The target is the IPT/TIG domain-containing protein from Gloeobacter kilaueensis.

Target sequence: MTMAVTGVAAIITSGNAFAYSVTSCTPPPPEIPLNPGATITVAGSGLSQTAQVVFNAPFPVGGGLAPFQIVNDSKLIITVPQLSGGAYRIFLSNNKPFGQGYATAQCEGYYQVASPPPGP

Starting nanobody, numbered sequentially along the chain: QVQLVETGGGLVQPGGSLKLSCAASGSTFNIFSMGWYRQAPGKQRELVATMLAGVITYSEDSVKGRFTISRDNAKNTVYLQMNSLKPEDTAVYYCNAATEEDLSEPYWGQGTQVTVSS

Folding the sequences together gives this model.
Amino acid sequence: MTMAVTGVAAIITSGNAFAYSVTSCTPPPPEIPLNPGATITVAGSGLSQTAQVVFNAPFPVGGGLAPFQIVNDSKLIITVPQLSGGAYRIFLSNNKPFGQGYATAQCEGYYQVASPPPGP
Amino acid sequence: QVQLVETGGGLVQPGGSLKLSCAASGSTFNIFSMGWYRQAPGKQRELVATMLAGVITYSEDSVKGRFTISRDNAKNTVYLQMNSLKPEDTAVYYCNAATEEDLSEPYWGQGTQVTVSS
Repeated sequence: MTMAVTGVAAIITSGNAFAYSVTSCTPPPPEIPLNPGATITVAGSGLSQTAQVVFNAPFPVGGGLAPFQIVNDSKLIITVPQLSGGAYRIFLSNNKPFGQGYATAQCEGYYQVASPPPGP
Repeated sequence: QVQLVETGGGLVQPGGSLKLSCAASGSTFNIFSMGWYRQAPGKQRELVATMLAGVITYSEDSVKGRFTISRDNAKNTVYLQMNSLKPEDTAVYYCNAATEEDLSEPYWGQGTQVTVSS
């Protein structure tokens, strides 16, 4: 029941024995916007099944995929991608279809991402 | 509460094209993903294509190069452009959407029939 602390959805109903969950994201949302290239460390369980990390903002803005490195089943490192400046939710998921093993989890709170600097 | 309405299905000959639309309405503020599934008679519903956060993710191998998912950035509408249709593509096509509030419980449309036959 990790969703009570971190805003994580209860994904304990997957057909596998291993839950897919996030227990913390470090740093938590800072007051200063994060620049692209900054890192966020995710602690949780089942993280070795992660297929994508998404920064999401409300329609129609959308968001983007973030690069990530699976360190082990309990630790994953996200690199903040280059996005339009704004507030984003961070979601992790496997690549299974809904009703056929889909699992997802999220970092709590909204992460501010800085606008890219103006070009030359 | 999100409502999804699919349109654009119909009867088409092999080799033909159709463009499906899925319009989302209601509390669409936190839509995380939209996608297309299909279900042929006697088969389980299968994933066709998905967009997450407005970014095209992966499409199913049997439709790759023939079907393209896209989105109208100004609207909560996702499309499935289907080219080079084959009889094997005959199915009911369902749109779905998941919101940030309930990532494990997607909303589904009523479906639109696509029939590919001579």

All structures and outcomes here reflect how a computer model saw the interface, and none was measured in a lab.

The first candidate carried Ser104→Glu in CDR3, and predicted affinity rose. The serine had made no lasting contact with the target. Glutamate lay along the target's Tyr102, Ala103 and Thr104, and hydrogen-bonded to both the backbone and side chain of that threonine. Its extra length probably brought a good hydrogen-bond acceptor within reach of this edge of the site. This became the working design.

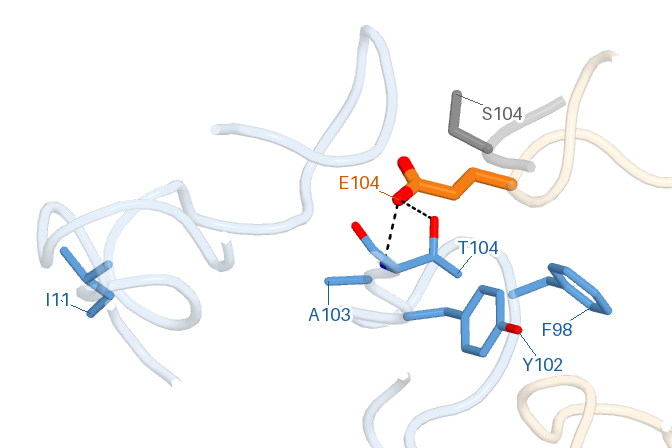
Ser104→Glu beside target Tyr102, Ala103 and Thr104, with the old side chain gray, the new one orange and target residues blue. Throughout, dashed lines are the polar contacts of just the one model drawn; some don't hold up in repeat predictions, and the text doesn't count them.

Phe29→Tyr/Phe32→Leu/Leu103→Phe was strongly disfavored by the calculation, which could no longer place the nanobody reliably. In CDR1, Phe29 had only grazed the target's Pro58 and Phe59, while Phe32 had rested on Val54, Asn56 and Phe91. Leu103 in CDR3 had covered target Phe91 and Thr104. Reshaping two side chains around Phe91 may have spoiled the fit, though no single mutation could be blamed.

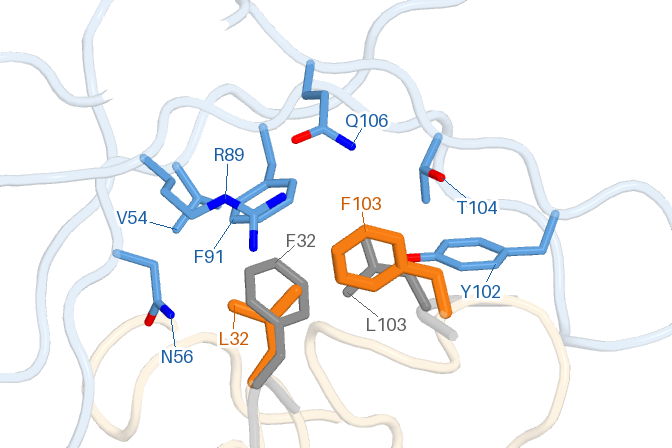
Leu103→Phe and Phe32→Leu laid onto the earlier pose, near target Val54, Asn56, Phe91 and Thr104.

With Phe29→Leu/Leu52→Phe/Leu103→Ile, predicted affinity fell sharply, and again no trustworthy complex emerged. Leu52 in CDR2 had sat against the target's Val54, where a ring might be too bulky. The other mutations altered the light touch on Pro58 and Phe59 and the packing on Phe91 and Thr104, so the cause stayed unresolved.

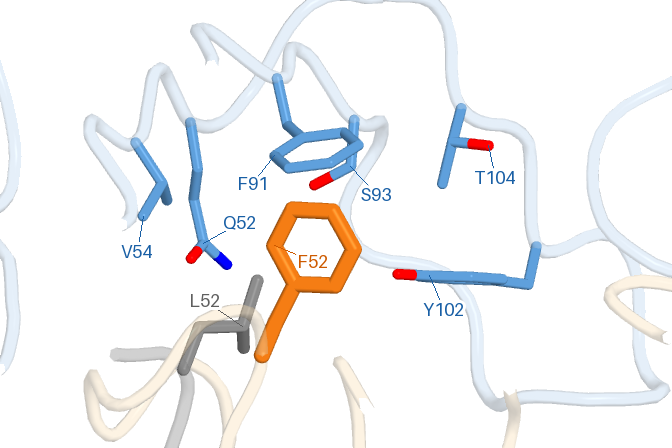
Leu52→Phe near target Gln52, Val54 and Phe91.

Ala98→Phe in CDR3 brought a large drop in predicted affinity. The alanine had touched the target's own Phe98, and the new ring reached both that residue and Tyr102. Binder Leu103 also picked up target Gln106. However, binder Asn96 lost its contact with target Phe98, and Glu104 came away from Tyr102 and Ala103. The ring seems to have crowded out its neighbors.

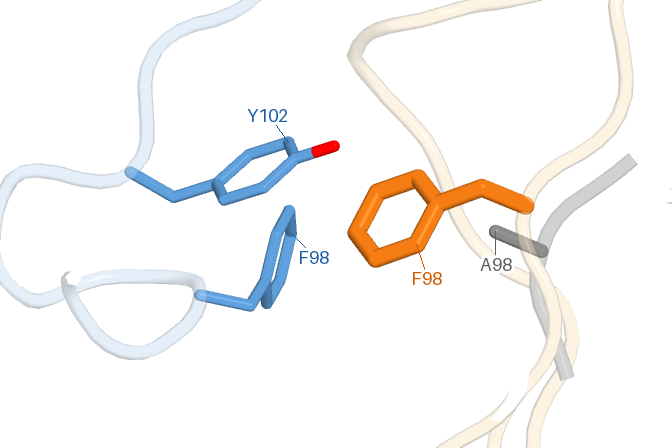
Binder Ala98→Phe beside target Phe98 and Tyr102.

The calculation heavily disfavored Thr57→Val in CDR2. Both residues merely brushed the target's Gln52 and Leu65. Elsewhere, binder Ala53 gained contact with Asn56, while Glu104 lost its contact with Ala103 and its hydrogen bond to the Thr104 side chain. The local contacts did not explain so large a penalty for replacing a hydroxyl with a methyl.

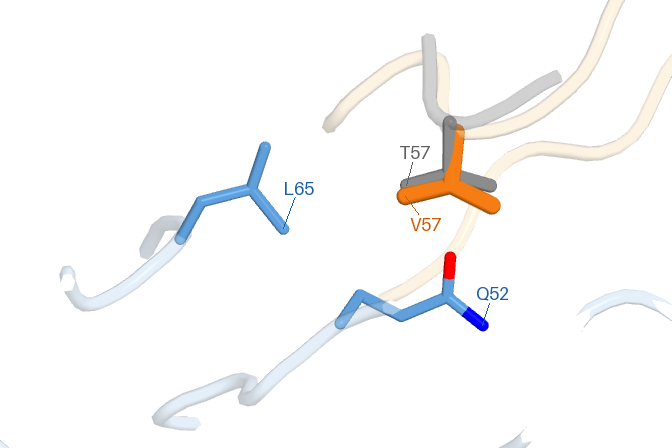
Thr57→Val near target Gln52 and Leu65.

Next came Asn96→Leu, at the base of CDR3, and predicted affinity dropped steeply. Asparagine had lain against the target's Phe98, whereas the leucine variant had no dependable binding geometry. A hydrophobic residue might seem a natural partner for that ring, but the smaller, polar amide may have fitted the space or supported the loop better.

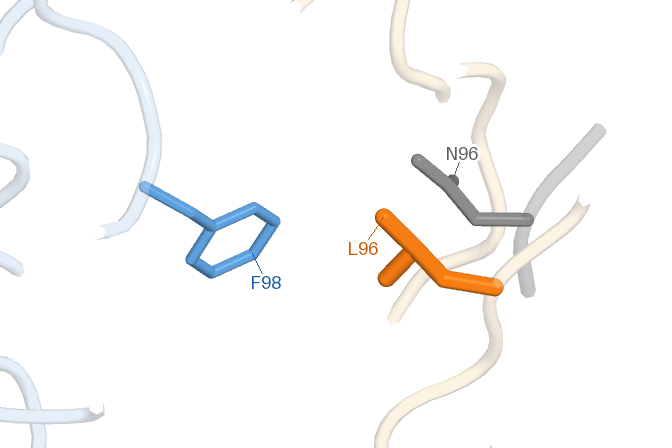
Asn96→Leu beside target Phe98.

Leu103→Val was disfavored, though less severely. Valine still touched the target's Phe91 and Thr104, but the adjacent Glu104 lost its hydrogen bond to the Thr104 side chain. A shorter residue branched at the beta carbon may have nudged this part of CDR3 out of position. The working design still carried only Ser104→Glu.

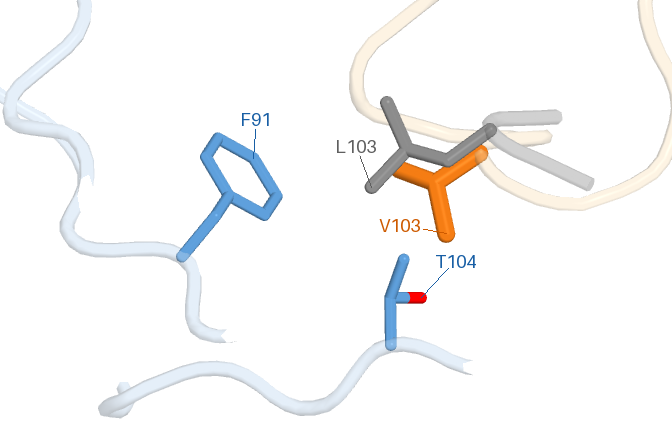
Leu103→Val against target Phe91 and Thr104.

Predicted affinity went up with Leu52→Ile. Like leucine, isoleucine sat on the target's Val54, and binder Ile56 now also reached Gly64. Moving the branch point without changing size or hydrophobicity perhaps let CDR2 settle more closely against the target's glycine-rich loop. The mutation joined Glu104 in the working design.

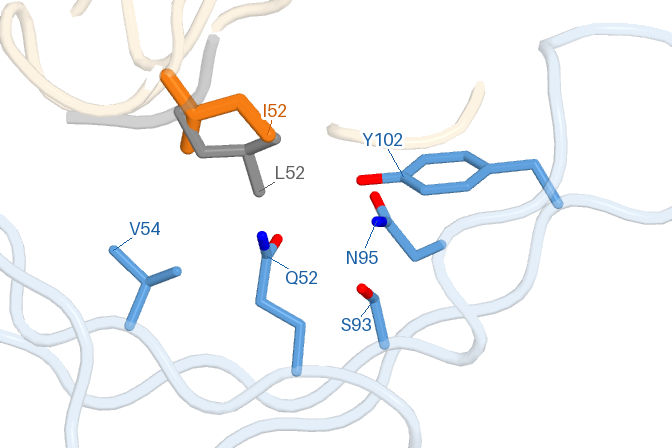
Leu52→Ile near target Gln52, Val54 and Tyr102.

Phe29→Ser lowered predicted affinity. The phenylalanine had only skimmed the target's Pro58 and Phe59, and serine made no consistent contact. The larger changes lay in CDR2, where Ala53 lost its backbone hydrogen bond to target Gly63 and Ile56 left Val54 and Gly64. New contacts from binder Val55 and Thr57 to Leu65, and from Trp108 to target Phe98, did not compensate. Phe29 probably helped hold the binder's loops in shape.

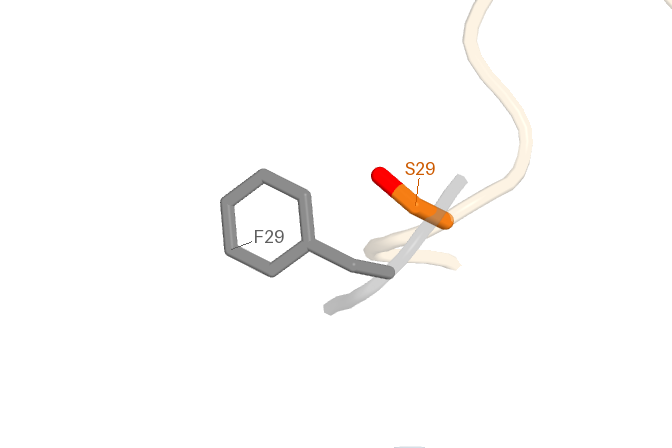
Phe29→Ser, with no target residue close enough to be drawn.

For Phe32→Asn, the fall in predicted affinity was large, and the model found no convincing way to dock the variant. The ring had spanned the target's Val54, Asn56 and Phe91. A small polar amide could hardly cover that largely hydrophobic strand surface, which suggests that Phe32 was a central anchor.

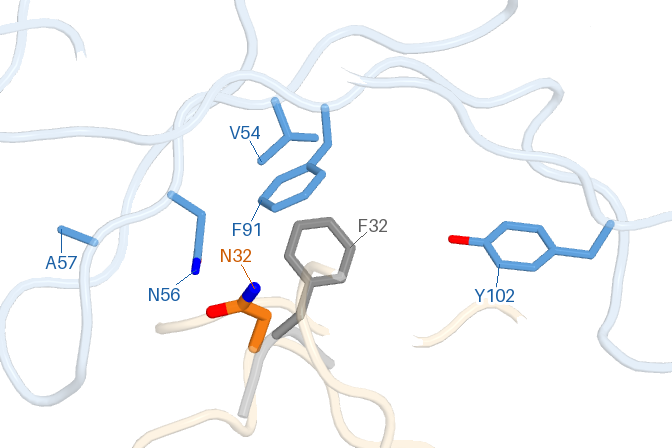
Phe32→Asn laid onto the earlier pose, near target Val54, Asn56 and Phe91.

The CDR3 combination Glu100→Asp/Glu101→Asp/Glu105→Arg was favored by the calculation. Asp100 kept the hydrogen bond to the target's Asn56 and the contact with Phe91, but gave up glutamate's salt bridge to Arg89. Positions 101 and 105 had no persistent target contact before or after. Meanwhile, binder Phe29 gained a backbone-to-backbone hydrogen bond with target Phe59, and framework Asn76 settled against the same residue. The shorter acids or the reduced negative charge may have helped, but their contributions could not be separated. All three mutations entered the working design.

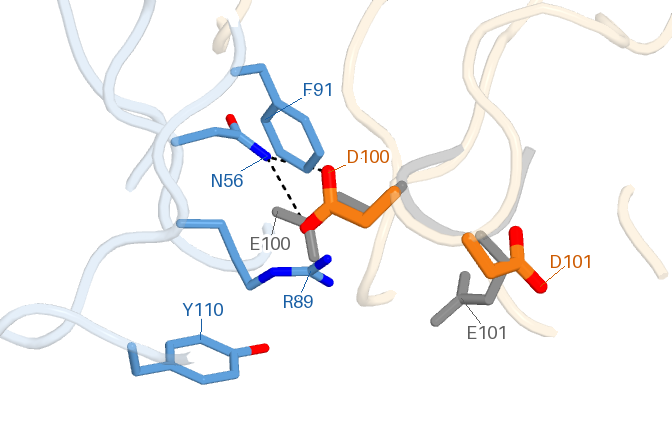
Glu100→Asp and Glu101→Asp near target Asn56, Arg89 and Phe91.

Asn96→Tyr sent predicted affinity far down. Tyrosine still met the target's Phe98, but the nanobody shifted. Framework Leu47 lost target Pro97, and Asp100 traded its hydrogen bond to Asn56 for a salt bridge with Arg89. Together with the leucine result, this suggested that position 96 had little tolerance for larger, more hydrophobic residues.

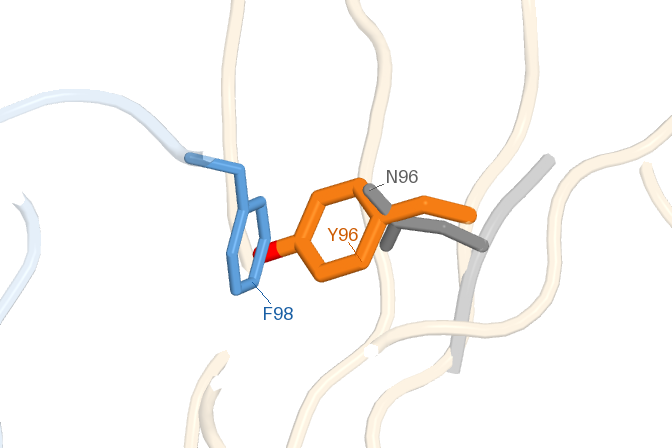
Asn96→Tyr beside target Phe98.

Tyr58→Ile, in CDR2, was also strongly disfavored. Tyrosine had made only glancing contact with the target's Gln52 and Asn95, while isoleucine met Tyr102 in a displaced pose. Binder Phe29 lost its hydrogen bond to Phe59, Leu47 left Pro97, and Asp100 again exchanged Asn56 for Arg89. The tyrosine may have helped set the binder's orientation despite touching so little.

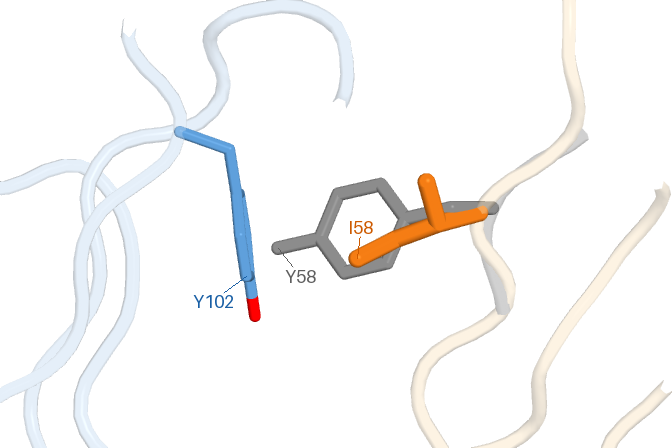
Tyr58→Ile near target Tyr102, with the old binder laid onto the new pose.

Glu104→Asn cost a great deal of predicted affinity. Glutamate's packing along the target's Tyr102, Ala103 and Thr104 vanished, as did its hydrogen bonds, and asparagine found no steady partner. The pose shifted, with binder Ala53 touching Asn56 and the Asp100 backbone bonding to Arg89. Like the original serine, asparagine was polar but apparently lacked the necessary reach or charge.

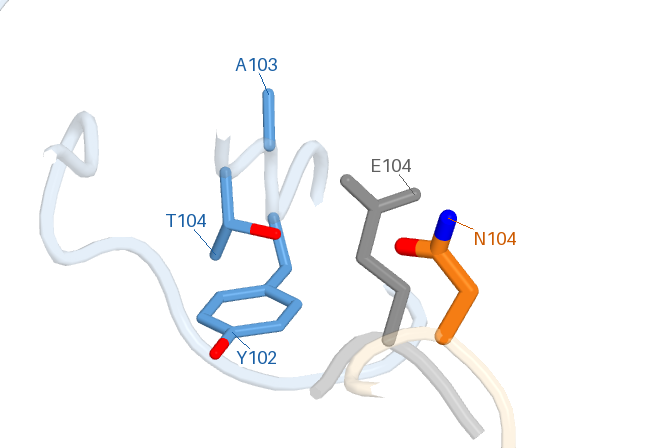
Glu104→Asn beside target Tyr102, Ala103 and Thr104.

The calculation came down hard against Ala53→Pro and left the binding mode uncertain. This CDR2 alanine had nestled against the target's Gly63 and formed a backbone-to-backbone hydrogen bond with it. Proline lacks an amide hydrogen and restricts backbone angles, and either property could have disrupted that close pairing.

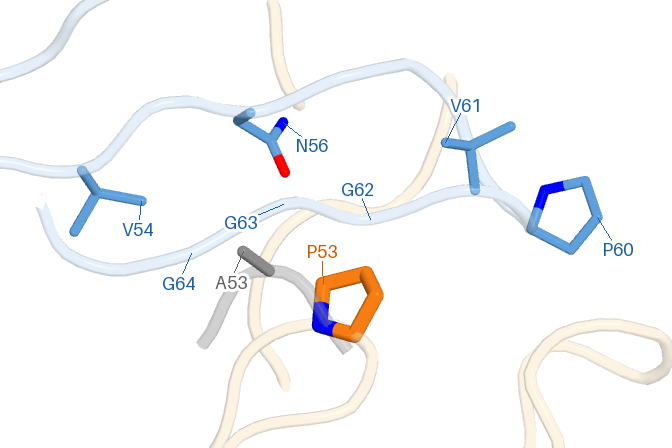
Ala53→Pro laid onto the earlier pose, near target Gly62, Gly63 and Gly64.

With Phe29→Tyr/Asn96→Tyr/Asp100→Gly, predicted affinity plunged and no reliable pose remained. Glycine removed the side chain that had bonded to the target's Asn56 and touched Phe91. The other mutations altered the residues meeting target Phe59 and Phe98. Asn96→Tyr had already been strongly disfavored alone, so this candidate said little about its two companions.

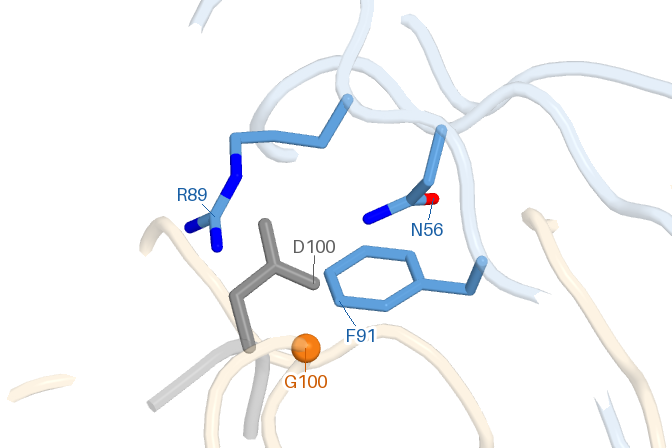
Asp100→Gly laid onto the earlier pose, near target Asn56, Arg89 and Phe91.

Pro106→Tyr in CDR3 was disfavored by a wide margin. Proline had rested against the target's Phe98, but the variant docked differently, with tyrosine on Thr6 and Ala9 near the target's N-terminus. The compact, rigid proline probably both fitted the Phe98 ring and shaped the end of CDR3.

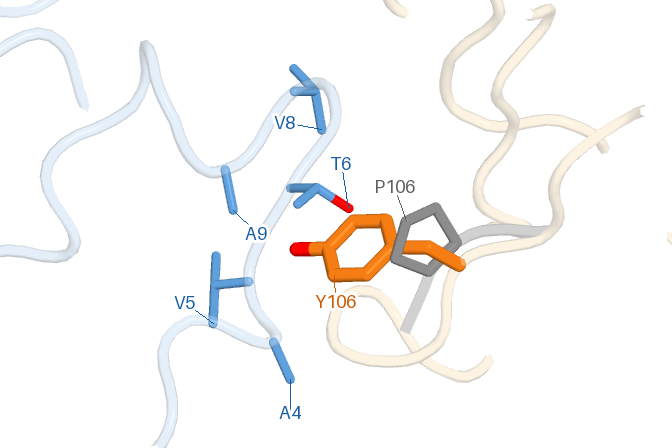
Pro106→Tyr near target Thr6 and Ala9, with the old binder laid onto the new pose.

The best design overall carried Leu52→Ile/Glu100→Asp/Glu101→Asp/Ser104→Glu/Glu105→Arg. The calculation favored it strongly over the starting nanobody and modelled its interface with confidence.

Final sequence: QVQLVETGGGLVQPGGSLKLSCAASGSTFNIFSMGWYRQAPGKQRELVATMIAGVITYSEDSVKGRFTISRDNAKNTVYLQMNSLKPEDTAVYYCNAATDDDLERPYWGQGTQVTVSS

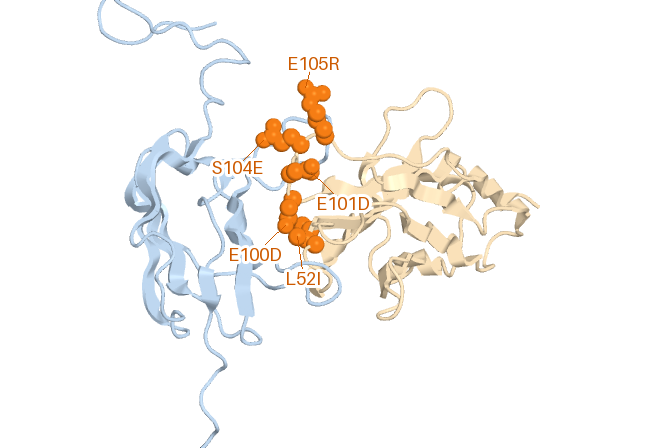
The whole final complex, with the target pale blue, the binder pale orange and side chains that differ from the start as orange spheres.

For this target, the predictions favored close hydrophobic cover of the strand surface around Val54 and Phe91. On the binder, that meant an aromatic ring at 32, isoleucine over leucine at 52 and leucine over valine at 103. Polar anchors flanked this patch, with Glu104 reaching target Thr104 and an acid at 100 bonding to Asn56. A salt bridge to Arg89 appeared dispensable.

Around the target's Pro97 and Phe98, the favored arrangement paired framework Tyr37 and Leu47 with compact residues in CDR3, namely Asn96, Ala98 and Pro106. Tyr37 also hydrogen-bonded to the Phe98 backbone. The target loop from Phe59 to Leu65 was held through backbone hydrogen bonds from binder Phe29 and Ala53, supported by Ile56 and Asn76.

The predictions argued against extra bulk near target Phe98, proline at binder position 53, and short polar residues at 32 or 104. They also favored keeping Phe29, Thr57 and Tyr58, whose side chains made little direct contact but whose replacement disturbed other parts of the interface.